Side-chain replacements in a nanobody against an EfeO-type cupredoxin-like protein

The target was the EfeO-type cupredoxin-like domain-containing protein from Candidatus Rokubacteria bacterium.

Target sequence: MAVQPVSGAAITARAPVQVVAAAPSGESKSITLGGVTYADHGTKDVRNRSKLELEADDYYFSPTFLQGTPGQTLTLVVESEASTLHNISIPALGIDKDIPPKGKVEVDVTFPASGVLAFFCKFHGRLGMNGQLRAHDVAPRAAR

Starting nanobody, numbered sequentially along the chain: EVQLVESGGGLVQAGGSLRLSCVASGIDISFGYYAWYRQPPGNERDWVATIFYEDPYYADSVKGRFTVSRDNAKNTLYLQMNSLEPEDTATYYCWDEGSKIWGQGTLVTVSS

Structure prediction before any mutation:
Amino acid sequence: MAVQPVSGAAITARAPVQVVAAAPSGESKSITLGGVTYADHGTKDVRNRSKLELEADDYYFSPTFLQGTPGQTLTLVVESEASTLHNISIPALGIDKDIPPKGKVEVDVTFPASGVLAFFCKFHGRLGMNGQLRAHDVAPRAAR
Amino acid sequence: EVQLVESGGGLVQAGGSLRLSCVASGIDISFGYYAWYRQPPGNERDWVATIFYEDPYYADSVKGRFTVSRDNAKNTLYLQMNSLEPEDTATYYCWDEGSKIWGQGTLVTVSS
């Protein structure tokens, strides 16, 4: 993307907000939203699903962002091919589930009434192992 | 320089116990993600246990028999192994995720 001056370019401090694009760069991108970094492995529309396979690996969830409808229920089958212990936590839903190395777990999630609800690995969130249940149609903006 | 040195391995009869130690240098292990893995002869390295801050986690095959702990004053991670079985025979490694450093390993042989 050609970087254009942002409206209000007179603002002196700039986060790297214009590093966003639909770059065709595969799995290496990260996105920072609201101070949280996501190892971006894609966005998937799950509005017509009752079940979804979610990969947990070092140090990401794939897909990273799940687009659903308000109040939608979904069973996540969270599978790891890694040799590292991982976890899926969603405190607002009372979920704190360890994902054994080379194993899988199922969790039932409910999309929020509006906006987004984060899910994360409690061990590796600081490394970008985070995701979102999104109750709206707008995909997260990719960081550049 | 971060180093992890395991010790305490040896030959033990089935049903016996051993305590493995992993002495760390170059880091303070009071917090973070530290783990024990084992590599049975001719096999790949398998996860055994993790300690994350104060909370321990175990593979199903060792749950109830092994205990991971940490002594912050000695900068040492421990694996207490009780009710040992021949299937526990392996080289045991400690792992510091923060630095991505493995120890050299300590051999545990459990005879029947």

All structures and binding outcomes here were computed, and none was checked by experiment.

1. Methionine in place of Thr50 and asparagine in place of Glu97 likely made a poorer binder than the starting design. In CDR2, Thr50 had rested against target Leu85, while in CDR3, Glu97 had hydrogen-bonded to target Tyr59 and His124. The candidate had no reliable modelled pose, and either the added bulk or the lost charge could have been responsible.

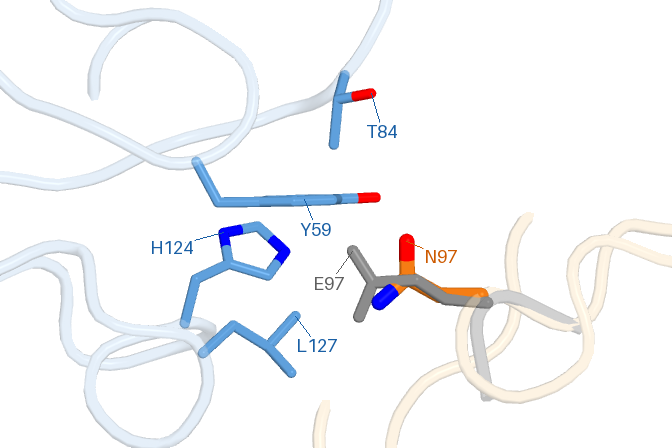
Asparagine (orange) in place of Glu97 (gray), overlaid on the earlier pose beside target Tyr59, Thr84, His124 and Leu127 (blue). In every panel, a dashed line is a polar contact in that particular model; the text counts only contacts that most of the models share.

2. The candidate with isoleucine in place of Thr50 was predicted to bind more weakly than the start. Isoleucine kept threonine's branching but traded its hydroxyl for a larger, nonpolar group. That might have suited target Leu85, yet no dependable pose emerged, suggesting limited room or a role for the hydroxyl.

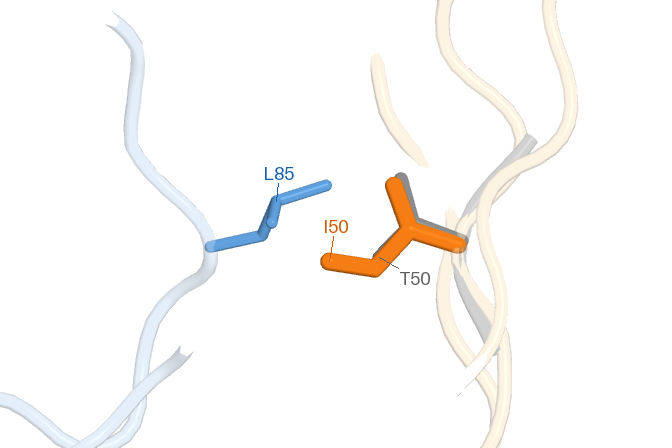
Isoleucine in place of Thr50, overlaid on the earlier pose beside target Leu85.

3. With alanine in place of Thr50, predicted affinity went down. The complex could not be modelled with confidence, but a lone methyl group may have covered target Leu85 too poorly. Since both larger and smaller nonpolar residues fell short, threonine's size or polarity seemed to matter.

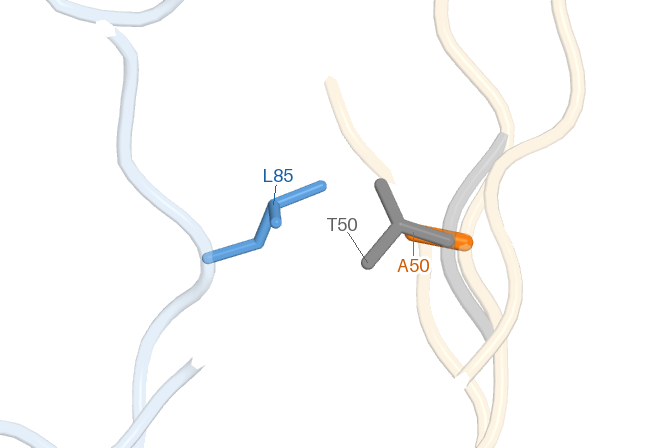
Alanine in place of Thr50, overlaid on the earlier pose beside target Leu85.

4. Aspartate in place of Glu97, set against the current lead, was computed to be weaker. It preserved the charge on a side chain one carbon shorter. Its placement was uncertain, but the carboxylate plausibly needed glutamate's length to reach target Tyr59 and His124.

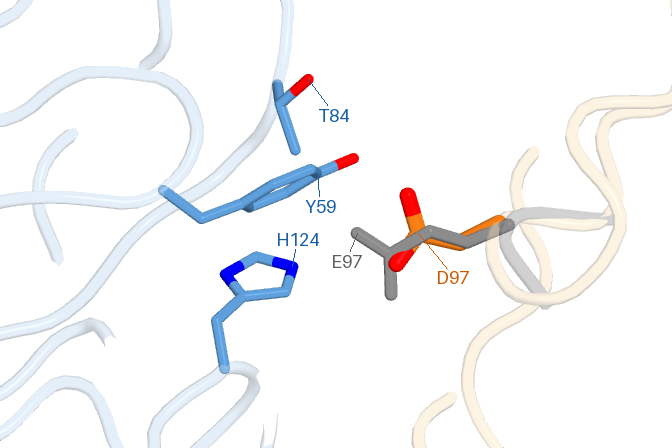
Aspartate in place of Glu97, overlaid on the earlier pose beside target Tyr59, Thr84 and His124.

5. Phenylalanine in place of Tyr57 likely gave a poorer binder than the current lead, still the starting design. This CDR2 tyrosine had lain against target Leu85, Asp98, Lys122 and Phe123, hydrogen-bonding to the lysine. Without its hydroxyl no convincing pose was found, which suggested that this partly charged patch preferred a ring with a polar group.

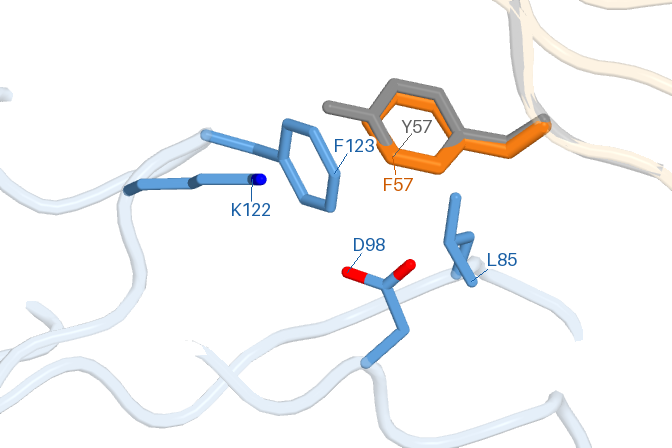
Phenylalanine in place of Tyr57, overlaid on the earlier pose beside target Leu85, Asp98, Lys122 and Phe123.

6. All told, the candidate with glutamate in place of Tyr53 was predicted to bind far more strongly, and it became the current lead. Neither residue at this CDR2 position touched the target consistently, so direct contacts did not explain the gain. The pose shifted, however, and binder Tyr33 gained contacts with target Thr84 and His124. Exchanging a bulky ring for a flexible, charged side chain may have let the nanobody settle differently.

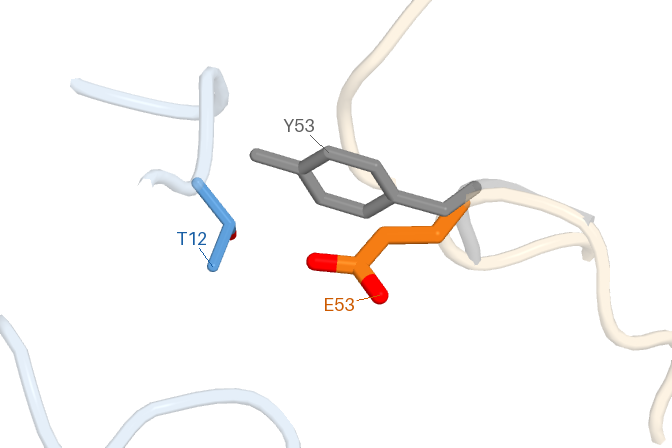
Glutamate in place of Tyr53 near target Thr12, with the old binder overlaid on the new pose.

7. With phenylalanine in place of Glu97 and methionine in place of Lys100, expected affinity fell sharply. In the current lead, Glu97 hydrogen-bonded to target Tyr59 and His124, whereas its CDR3 neighbour Lys100 had no lasting contact. Phenylalanine could not supply those bonds, a plausible cause, although the paired replacements and an unresolved pose left the question open.

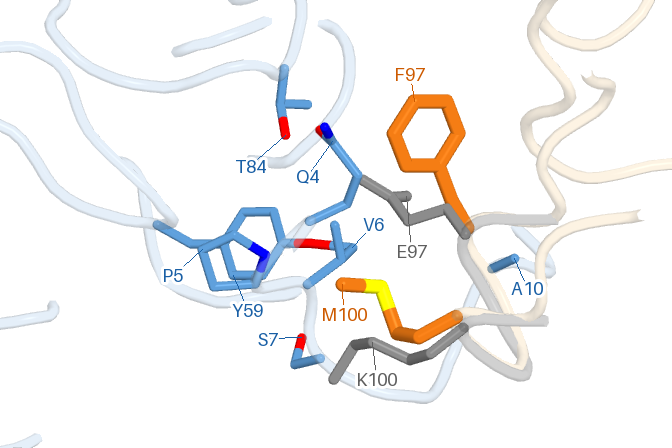
Phenylalanine in place of Glu97 and methionine in place of Lys100, overlaid on the earlier pose with target Gln4, Pro5, Val6, Tyr59 and Thr84.

8. Tryptophan in place of Gly32 was modelled as weaker than the current lead. The CDR1 glycine had made no persistent contact, while the indole met target Arg14 and Arg126 in a shifted pose. Aromatic rings often pair well with arginine, but here the shift, or the loss of glycine's backbone freedom, may have cost more than the new contacts returned.

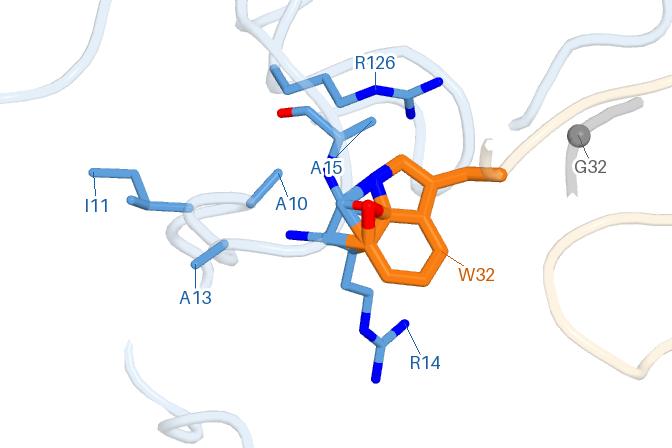
Tryptophan in place of Gly32, with target Ala10, Ile11, Ala13, Arg14, Ala15 and Arg126.

9. Methionine in place of Tyr33 and tyrosine in place of Phe52 likely made a better binder, and both joined Glu53 in the current lead. In CDR1, Tyr33 had touched target Thr84, Phe123 and His124 and hydrogen-bonded to the Leu85 backbone. Met33 instead nestled against Leu85, Phe123 and His124, while the ring at binder position 52 stayed on Phe123. As the pose moved, binder Trp47 reached target Pro100, and binder Trp95 reached target Ser83 and Thr84. Binder Tyr57 lost target Lys122, and binder Glu97 lost its bond to target His124. Broader packing may have outweighed the lost hydrogen bonds, though this candidate alone could not credit either replacement.

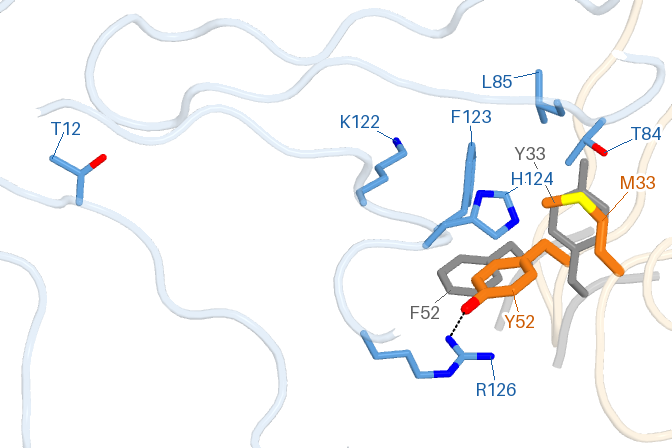
Methionine in place of Tyr33 and tyrosine in place of Phe52, with target Thr84, Leu85, Lys122, Phe123 and His124.

10. The candidate with asparagine in place of Met33 and valine in place of Glu97 was predicted to bind far more weakly. No trustworthy pose was obtained. Short, polar asparagine seemed ill suited to target Leu85 and Phe123, and valine could not keep the hydrogen bond to target Tyr59, so either could have contributed.

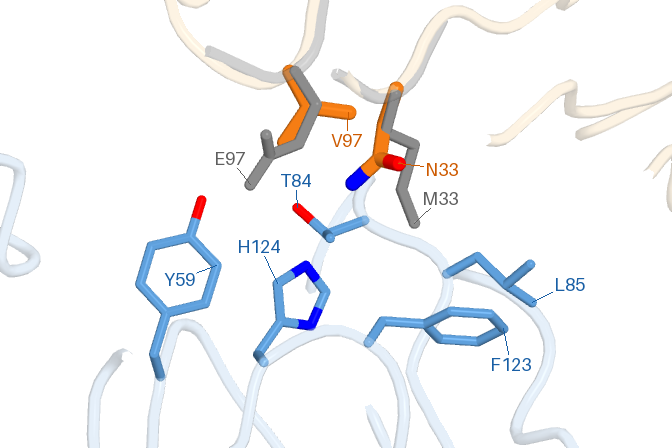
Asparagine in place of Met33 and valine in place of Glu97, overlaid on the earlier pose with target Tyr59, Thr84, Leu85, Phe123 and His124.

11. With histidine in place of Tyr34 and phenylalanine in place of Tyr52, predicted affinity held about steady, and the current lead was kept. Binder position 34 had no stable contact before or after, and either ring at 52 met target Phe123. In a shifted pose, target His124 regained its bond to binder Glu97 but lost contact with binder Met33. The Tyr52 hydroxyl thus appeared dispensable, hinting that Met33 had mattered more in candidate 9.

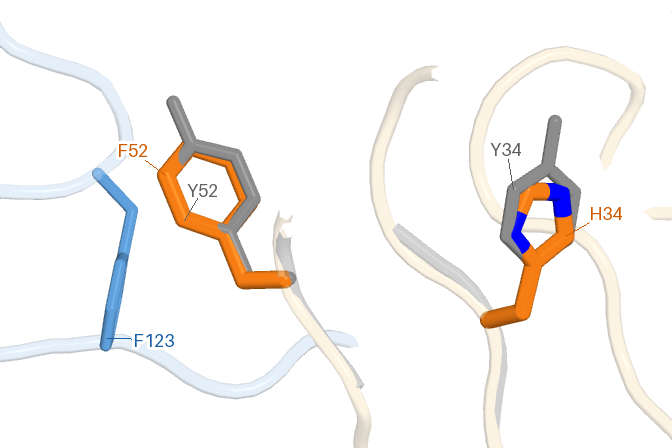
Histidine in place of Tyr34 and phenylalanine in place of Tyr52, with target Phe123 and the old binder overlaid on the new pose.

12. Phenylalanine in place of Tyr57 with tyrosine in place of Glu97 was computed to be far weaker than the current lead. The pair removed a hydroxyl from the ring touching target Asp98 and put a large neutral ring where glutamate had met target Tyr59 and Thr84. The binding geometry was unresolved, and the two effects could not be separated.

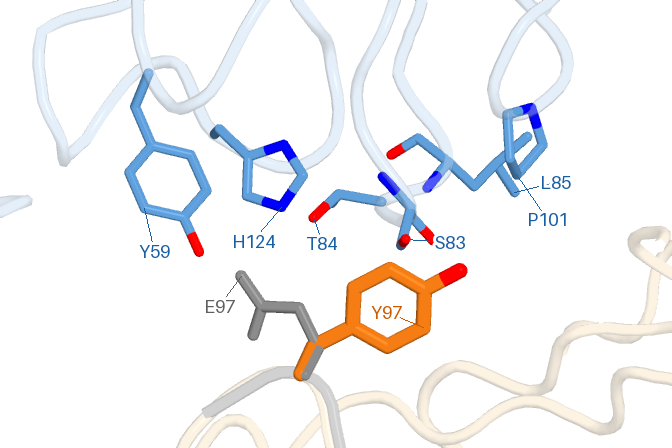
Tyrosine in place of Glu97, overlaid on the earlier pose with target Tyr59, Ser83, Thr84, Leu85, Pro101 and His124.

13. Histidine in place of both Tyr52 and Tyr57 likely produced a poorer binder than the current lead. His52 still touched target Phe123, and His57 kept target Leu85, Asp98 and Phe123 while adding a hydrogen bond to Asp98. The contacts alone did not account for the decline. Perhaps the smaller, more polar rings covered the hydrophobic surface less well.

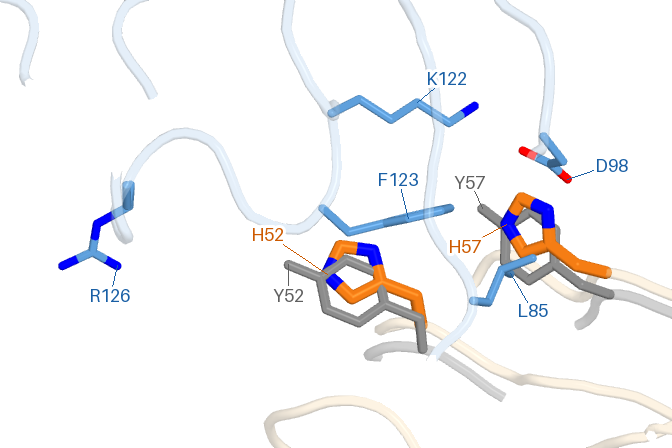
Histidine in place of Tyr52 and Tyr57, with target Leu85, Asp98, Lys122, Phe123 and Arg126.

14. Overall, the candidate with isoleucine in place of Thr50 and aspartate in place of Tyr57 was expected to bind far more weakly. It could not be placed reliably on the target. Isoleucine had already been unfavorable alone, and aspartate probably gave up aromatic packing on target Leu85 and Phe123 while bringing a like charge near target Asp98.

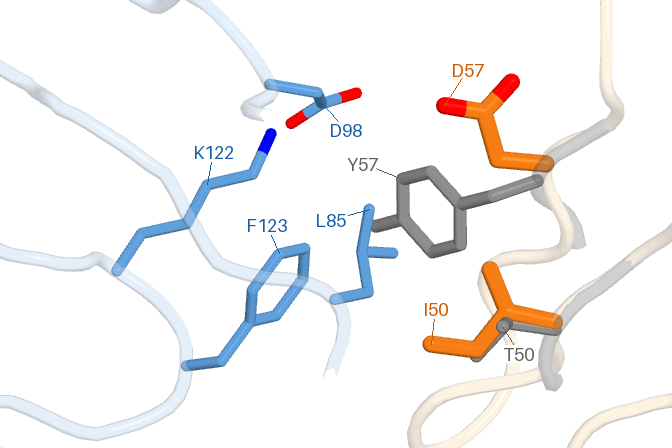
Isoleucine in place of Thr50 and aspartate in place of Tyr57, overlaid on the earlier pose with target Leu85, Asp98, Lys122 and Phe123.

15. With tryptophan in place of Glu97, predicted affinity dropped steeply. Glutamate had fitted against target Tyr59 and Thr84 and hydrogen-bonded to the tyrosine. No credible pose remained, presumably because the indole was too bulky and could not accept that bond.

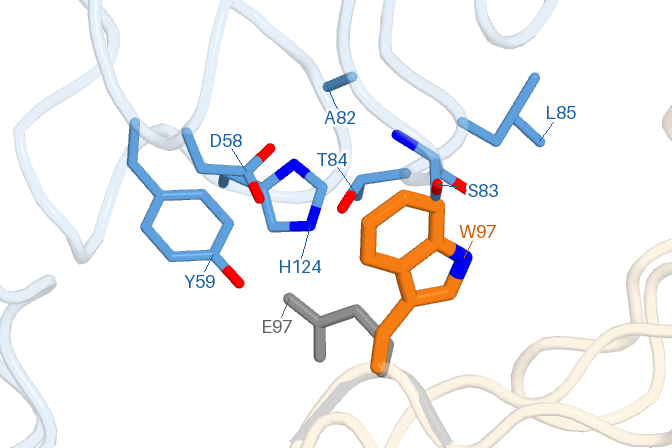
Tryptophan in place of Glu97, overlaid on the earlier pose with target Asp58, Tyr59, Ser83, Thr84 and His124.

The best design overall was candidate 9, which differed from the start by Met33, Tyr52 and Glu53. It was predicted to bind far better than the start, with moderate confidence in the modelled interface.

Final sequence: EVQLVESGGGLVQAGGSLRLSCVASGIDISFGMYAWYRQPPGNERDWVATIYEEDPYYADSVKGRFTVSRDNAKNTLYLQMNSLEPEDTATYYCWDEGSKIWGQGTLVTVSS

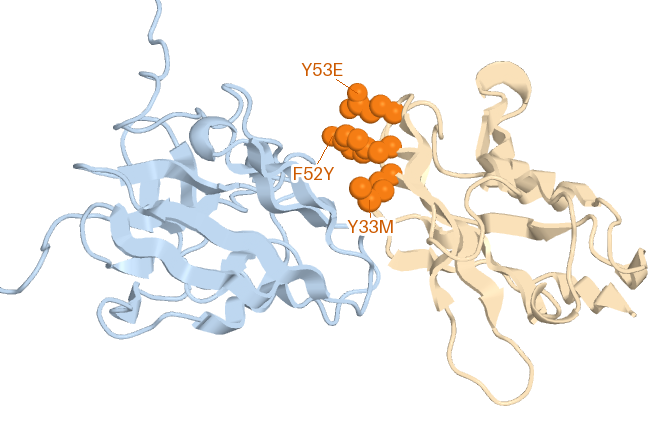
The final complex, with the target pale blue, the binder pale orange and the side chains that differ from the start as orange spheres.

The predictions favored a binder that surrounded target Leu85 and Phe123 with a flexible, nonpolar methionine at 33, a compact threonine at 50, tyrosine or phenylalanine at 52, and tyrosine at 57. They also favored glutamate at binder position 97, bonded to target Tyr59, and glutamate over tyrosine at 53 despite its lack of steady contact. Binder Tyr37, Trp47 and Trp95, never varied, together covered target Ser83, Thr84, Leu85, Pro100 and Pro101, while binder Lys100 formed a salt bridge with target Asp58 and a hydrogen bond to target Tyr59. In the binder, the predictions argued against shortening Glu97 or making it bulky, isoleucine or alanine at 50, removing the Tyr57 hydroxyl, paired histidines at 52 and 57, and tryptophan at 32.